The site on this DUF2325 domain-containing protein from Sandaracinus amylolyticus poses a mixed chemical problem. It offers a strand edge with backbone groups available for hydrogen bonding, nonpolar side chains along that strand and a neighboring helix, and several positively charged arginines. A binder has to fit all of these within a small area.

Target sequence: MRLALIGGISRSADTYRKLAGDMGHALEVHDGEVGGRGSVGLRSVIARADVVLVLTDVNSHGAVGIARREAREAGKPAVLLRRCGLARLRALLETL

Starting 75-residue minibinder: MNVKVYFEVLLLFKLDDGTIQFEGKVTYGELVKLVAAFADEVKEIILKTAEGKEFKFTEFEDFKKELKKLVKEAQ

A model of the two together, with the target as the first chain:
């Protein structure tokens, strides 16, 4: 399954991708920037994903709104949560 | 159960450190799995359907029973 993580920090992204990969999934990380051309990349990441995770602590309200809208328009389920550490990501991936 | 029956839902999990919100189209099986993933952390589950009905659960078995009813009504 492919997951999109919106709002992930680039330095931590490799750890999250490795966890997903070890469990047979693929994780794509987007930093949540939507100004300028950032929203184009966001739409593409969401379109490739089976599930979209939107971190509400690190994204602006506008970025969260755009991510929710793009997921809905692409027919992708969205999960909004304040933060997603490795334990939460693992728990989610074990059920998928 | 009919394979490929989708629900348009808003699902809220209340935890000690905030709320996890799920929204979108899901099958019955996917919805049960999502709830199970957070079952140990969750204090309350709130399910809102596209028709505007709202259900609150503190027990996973009650959630599953109501969800099965919603599947039958969707058929």
């Amino acid at each position: 399954m492919r997951l999109a993580l919106i709002g992930g920090i680039s330095r931590s992204a490799d750890t999250y991708r490795k966890l997903a990969g070890d469990m047979g999934h693929a994780l794509e990380v987007h930093d949540g920037e939507v100004g300028g051309r950032g929203s184009v990349g966001l739409r593409s990441v969401i379109a490739r994903a089976d599930v979209v995770l939107v971190l509400t602590d690190v994204n602006s309200h506008g970025a969260v709104g755009i991510a929710r809208r793009e997921a809905r328009e692409a027919g992708k389920p969205a999960v909004l949560l304040r933060r997603c550490g490795l334990a939460r990501l693992r728990a989610l991936l074990e059920t998928l | 159960m009919n394979v490929k029956v989708y629900f348009e839902v808003l699902l809220l999990f209340k935890l000690d450190d905030g709320t996890i919100q799920f929204e979108g189209k899901v099958t019955y099986g996917e919805l049960v799995k999502l709830v199970a993933a957070f079952a140990d952390e969750v204090k309350e589950i709130i399910l809102k359907t596209a028709e505007g009905k709202e259900f609150k659960f503190t027990e996973f078995e009650d959630f599953k029973k109501e969800l099965k009813k919603l599947v039958k009504e969707a058929q």

All structures and outcomes here were computed, and none was measured in an experiment.

In the starting model, the binder's second strand paired with the target's strand edge, with backbone hydrogen bonds from binder Q21 to target L80 and from binder E23 to target A78. The binder's first helix rested against the target's C-terminal helix. Each round made one or two replacements in the running best, which at first was this starting design.

Round 1 tried A37D/E41K. The binder's A37 had packed against target T95, and its E41 had formed a salt bridge with target R88. Predicted binding by this variant trailed that of the running best. No reliable pose emerged. A lysine could repel the arginine, and an aspartate could be costly in a snug helix contact, but the pair did not separate these possibilities.

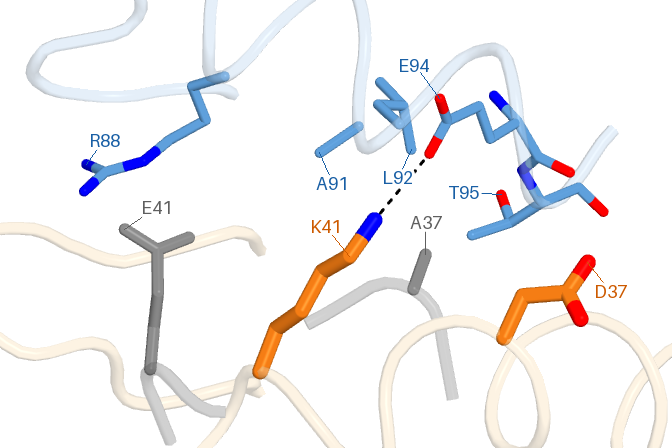
A37D/E41K near target R88, A91 and T95, with old side chains in gray, new ones in orange and target residues in blue. In every panel, a dashed line is a polar contact in that particular model; the description keeps to bonds found in a majority of the models.

Round 2 made Q21S in the binder strand, where the glutamine's backbone bonded to target L80. With Q21S, the design likely ranked below the running best as a binder. Its placement on the target was uncertain. Serine has the same backbone groups, so the contact alone does not explain the loss, though a shorter side chain may shelter the strand pairing less well.

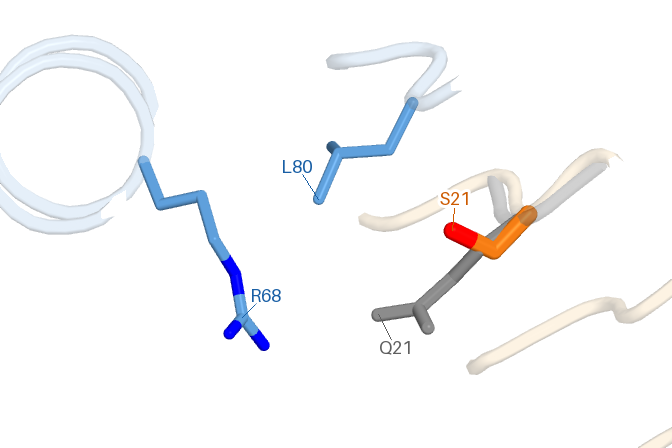
Q21S with target R68 and L80.

Round 3 combined D17E/K33L. The binder's loop residue D17 had a salt bridge to target R88, and its helix residue K33 lay against target T95. Scoring the pair suggested essentially unchanged binding, and it was not kept. E17 made a backbone hydrogen bond to R88 in place of the salt bridge, while L33 only grazed T95. Elsewhere, binder L15, T19 and F38 gained contacts with target R88, R82 and A91, respectively, so gains and losses may have canceled.

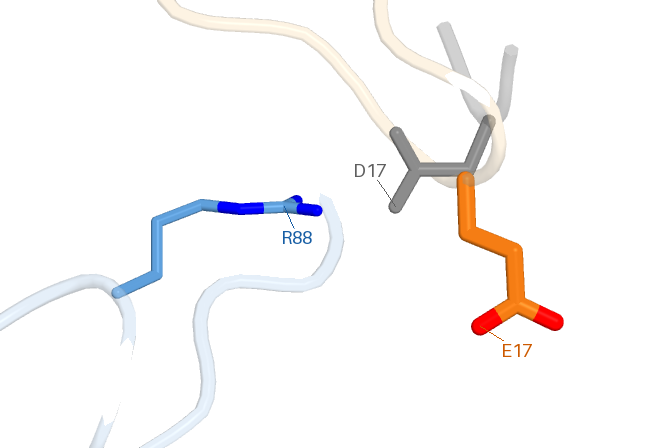
D17E beside target R88.

Round 4 tested E23W. Besides its backbone bond to target A78, the glutamate had formed a salt bridge with target R68. The change was predicted to hurt binding. The model could not settle on a pose, plausibly because tryptophan removed the charge pairing and put a bulky ring in its place.

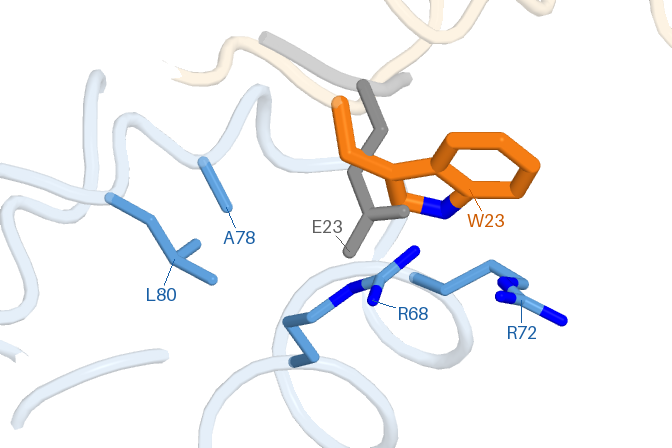
E23W among target R68, R72, A78 and L80.

Round 5 replaced the same partner of target R68 through E23K. Relative to the running best, this greatly weakened the modelled association. Again there was no dependable pose. Lysine would bring a positive charge up to the arginine, which may explain why it fared even worse than neutral tryptophan.

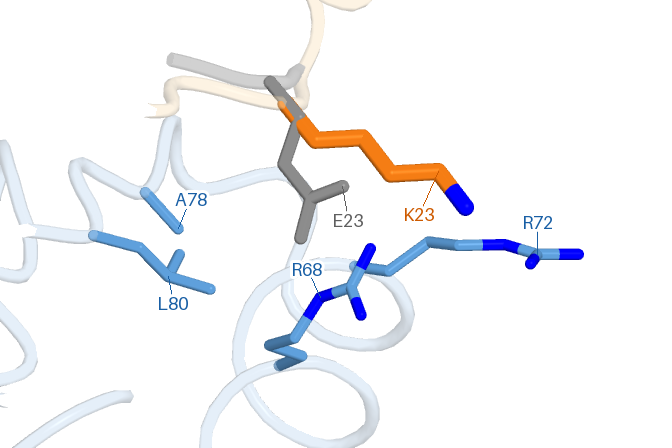
E23K laid onto the earlier design's pose, with target R68, R72, A78 and L80.

Round 6 introduced T19V/K25Q along the binder's second strand. T19 had brushed target L80 and L81, and K25 had brushed target P77. Computed binding resembled that of the running best, which stayed in place. V19 lightly touched target L80, L81 and R82, and Q25 had no lasting contact. Both side chains were probably too peripheral to matter much.

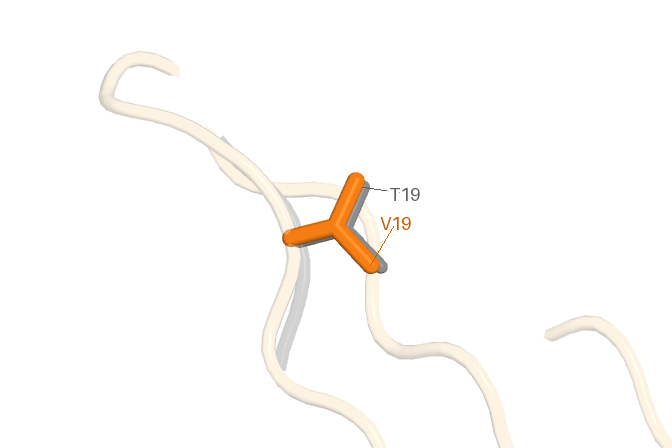
T19V, with no target residue close enough to be drawn.

Round 7 tried K33I, at the lysine that rested on target T95. With this replacement, the binder was expected to rank below the running best. No trustworthy pose was found. Leucine had been tolerated here alongside D17E, so shape may matter more than charge: isoleucine branches close to the backbone and tends to suit a helix less well than lysine or leucine.

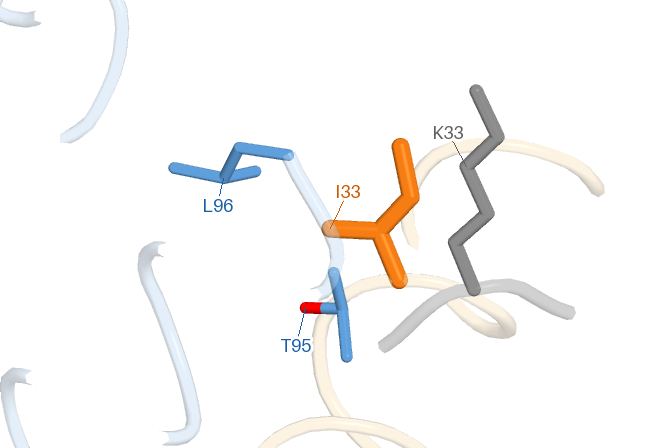
K33I next to target T95 and L96.

Round 8 paired F22Y/K33L. The binder's F22 had packed against target P77 and V79, and K33 against target T95. Scoring the variant suggested poorer binding, and its pose was unresolved. Tyrosine's hydroxyl may be unwelcome on that nonpolar patch. The earlier tolerance of K33L points toward F22Y as the cause, although neither was tested alone.

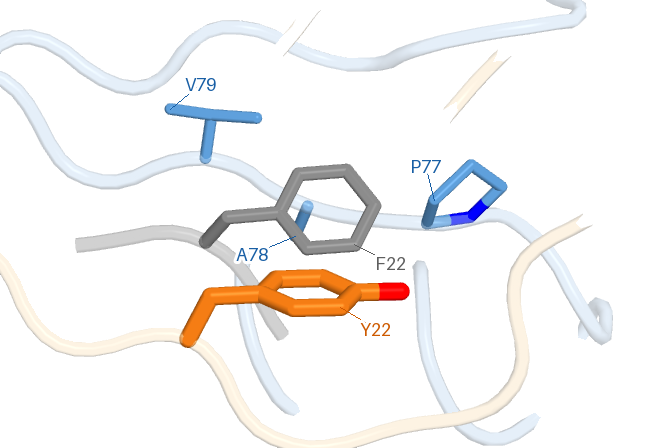
F22Y with target P77, A78 and V79.

Round 9 made G29K in the binder's first helix, where the glycine had no persistent target contact. The change was predicted to help binding, and the variant became the running best. K29 did not engage the target either. However, binder L15 now packed against target R88, binder T19 formed a backbone hydrogen bond with target R82, and binder L34 met target T95. Lysine favors a helix much more than glycine does, so it may have steadied the fold behind the interface.

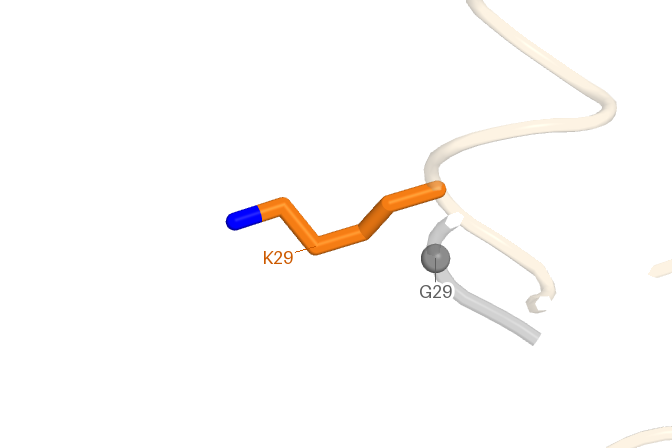
G29K, with no target residue within drawing range.

Round 10 added L12R in the binder's first strand, at a leucine with no regular hold on the target. Relative to the running best, it strengthened the predicted association and was carried forward with G29K. The arginine also stayed clear of the target, while binder F22 lost its packing against target V79 and binder L34 lost target T95. These contacts do not account for the improvement.

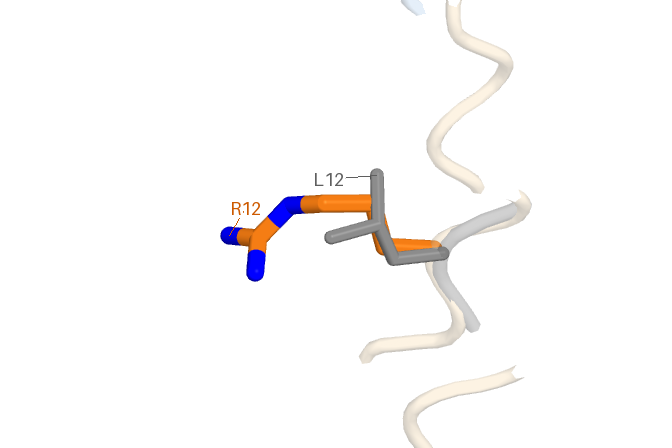
L12R, with no target residue near enough to show.

Round 11 tested A39I, at a binder loop alanine that had no stable target contact. Modelled binding was similar to that of the running best, and the replacement was left behind. Isoleucine found no partner either, so its extra nonpolar surface apparently went unused.

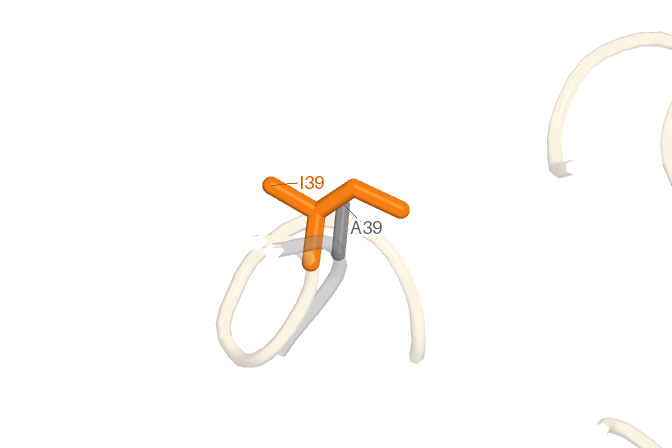
A39I, with no target residue close enough to appear.

Round 12 tried E41Y, at the binder glutamate that formed a salt bridge with target R88. With E41Y, the design likely ranked far below the running best. The tyrosine made no sustained target contact, and binder F38 lost its packing against R88, although binder A37 gained packing against target T95. The acid probably both paired with the arginine and held it against F38. That reading also fits the loss in round 1, which included E41K.

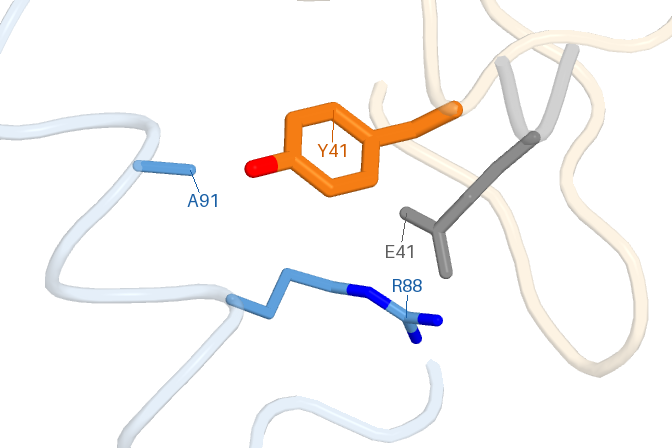
E41Y with target R88 and A91.

Round 13 combined L31M/V42L, in the binder's first helix and the loop after it. Neither original residue consistently touched the target. Scoring the pair suggested better binding, and both joined the running best. M31 and L42 also lacked steady target contacts. They may have adjusted packing within the binder, but neither can be credited individually.

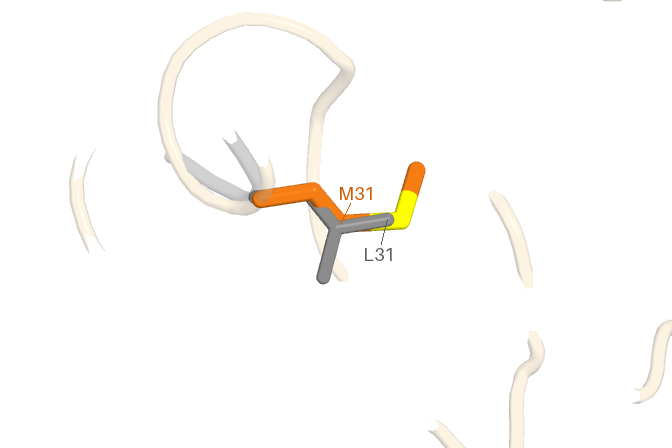
L31M, with no target residue in drawing range.

Round 14 made E66V/K68E in the binder's second helix, where neither residue had a lasting target contact. The change was computed to be roughly neutral for binding and was not adopted. The new side chains did not engage the target either, suggesting that added negative charge does little without a partner nearby.

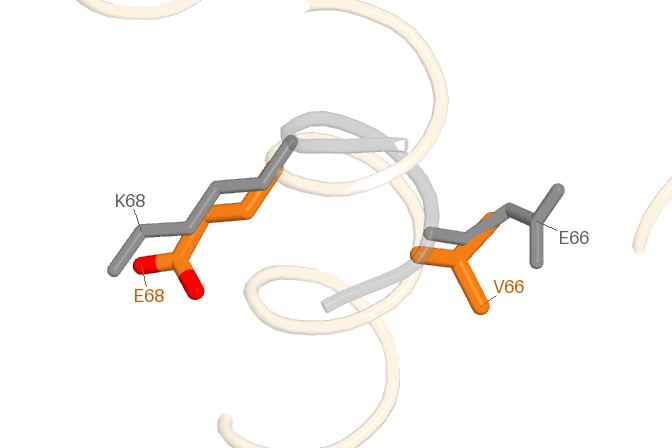
E66V/K68E, with no target residue close enough to be shown.

Round 15 brought together E23Y/A37D. Binder E23 had bonded with target R68 and A78, while binder A37 by now only skimmed target A91 and T95. Relative to the running best, the pair sharply weakened the predicted association. No convincing pose remained. Losing the salt bridge is a likely contributor, as with the other replacements of E23, though A37D may have added to the damage.

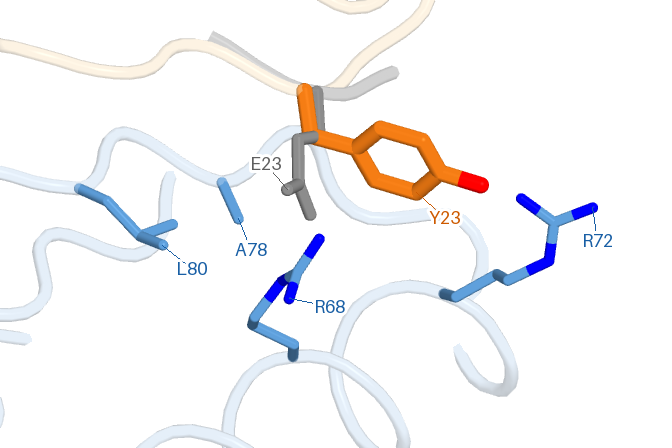
E23Y overlaid on the earlier design's pose, with target R68, R72, A78 and L80.

Round 16 tried Y6E/A36G, at a binder loop position and a first-helix position that both lacked steady target contacts. Predicted binding surpassed that of the running best, and both replacements were kept. Neither E6 nor G36 took up a contact, leaving the gain unexplained. Because a glycine entered the helix here, helix stabilization cannot be a general account of the improvements.

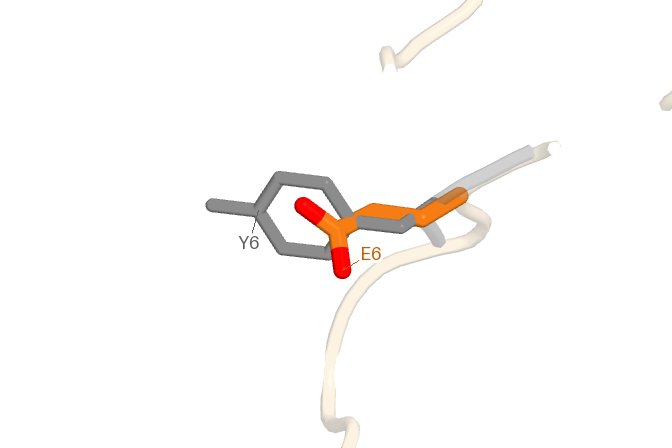
Y6E, with no target residue near enough to be drawn.

That variant was the overall best. It carried Y6E/L12R/G29K/L31M/A36G/V42L, had a confidently modelled interface, and was predicted to bind far better than the starting design.

Final sequence: MNVKVEFEVLLRFKLDDGTIQFEGKVTYKEMVKLVGAFADELKEIILKTAEGKEFKFTEFEDFKKELKKLVKEAQ

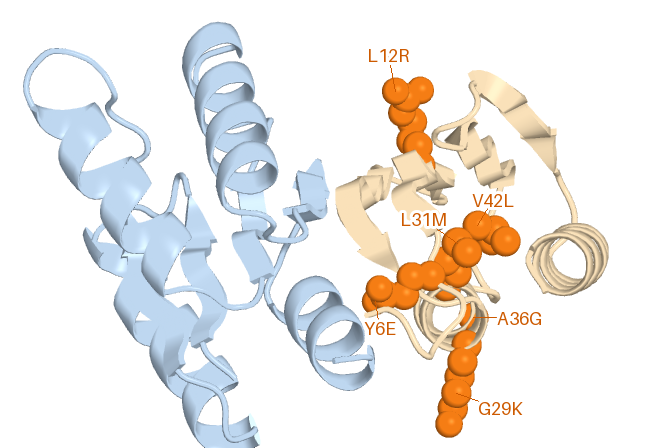
The whole final complex, with the target in pale blue, the binder in pale orange and side chains that differ from the start as orange spheres.

For this target, the predictions favor a binder strand paired with the target's strand edge, with backbone bonds from binder T19, Q21 and E23 to target R82, L80 and A78, respectively. Glutamine was preferred to serine at binder position 21. They also favor acids placed against the arginines: binder E23 for target R68 and binder E41 for target R88 had the clearest support, and binder D17 paired with target R83 in the final model. Nonpolar packing completed the interface, with binder I20 on target L81, F22 on P77, F38 on A91 and L92, and L15 against R88. An unbranched lysine at binder position 33 suited target T95.

The predictions argue against aromatic or positive side chains at binder positions 23 and 41, against isoleucine at 33 and, less certainly, against tyrosine at 22 or aspartate at 37. Every retained replacement lay at a position without steady target contact, so the approach they favor is to preserve the strand pairing and its salt bridges while exploring the fold that supports them.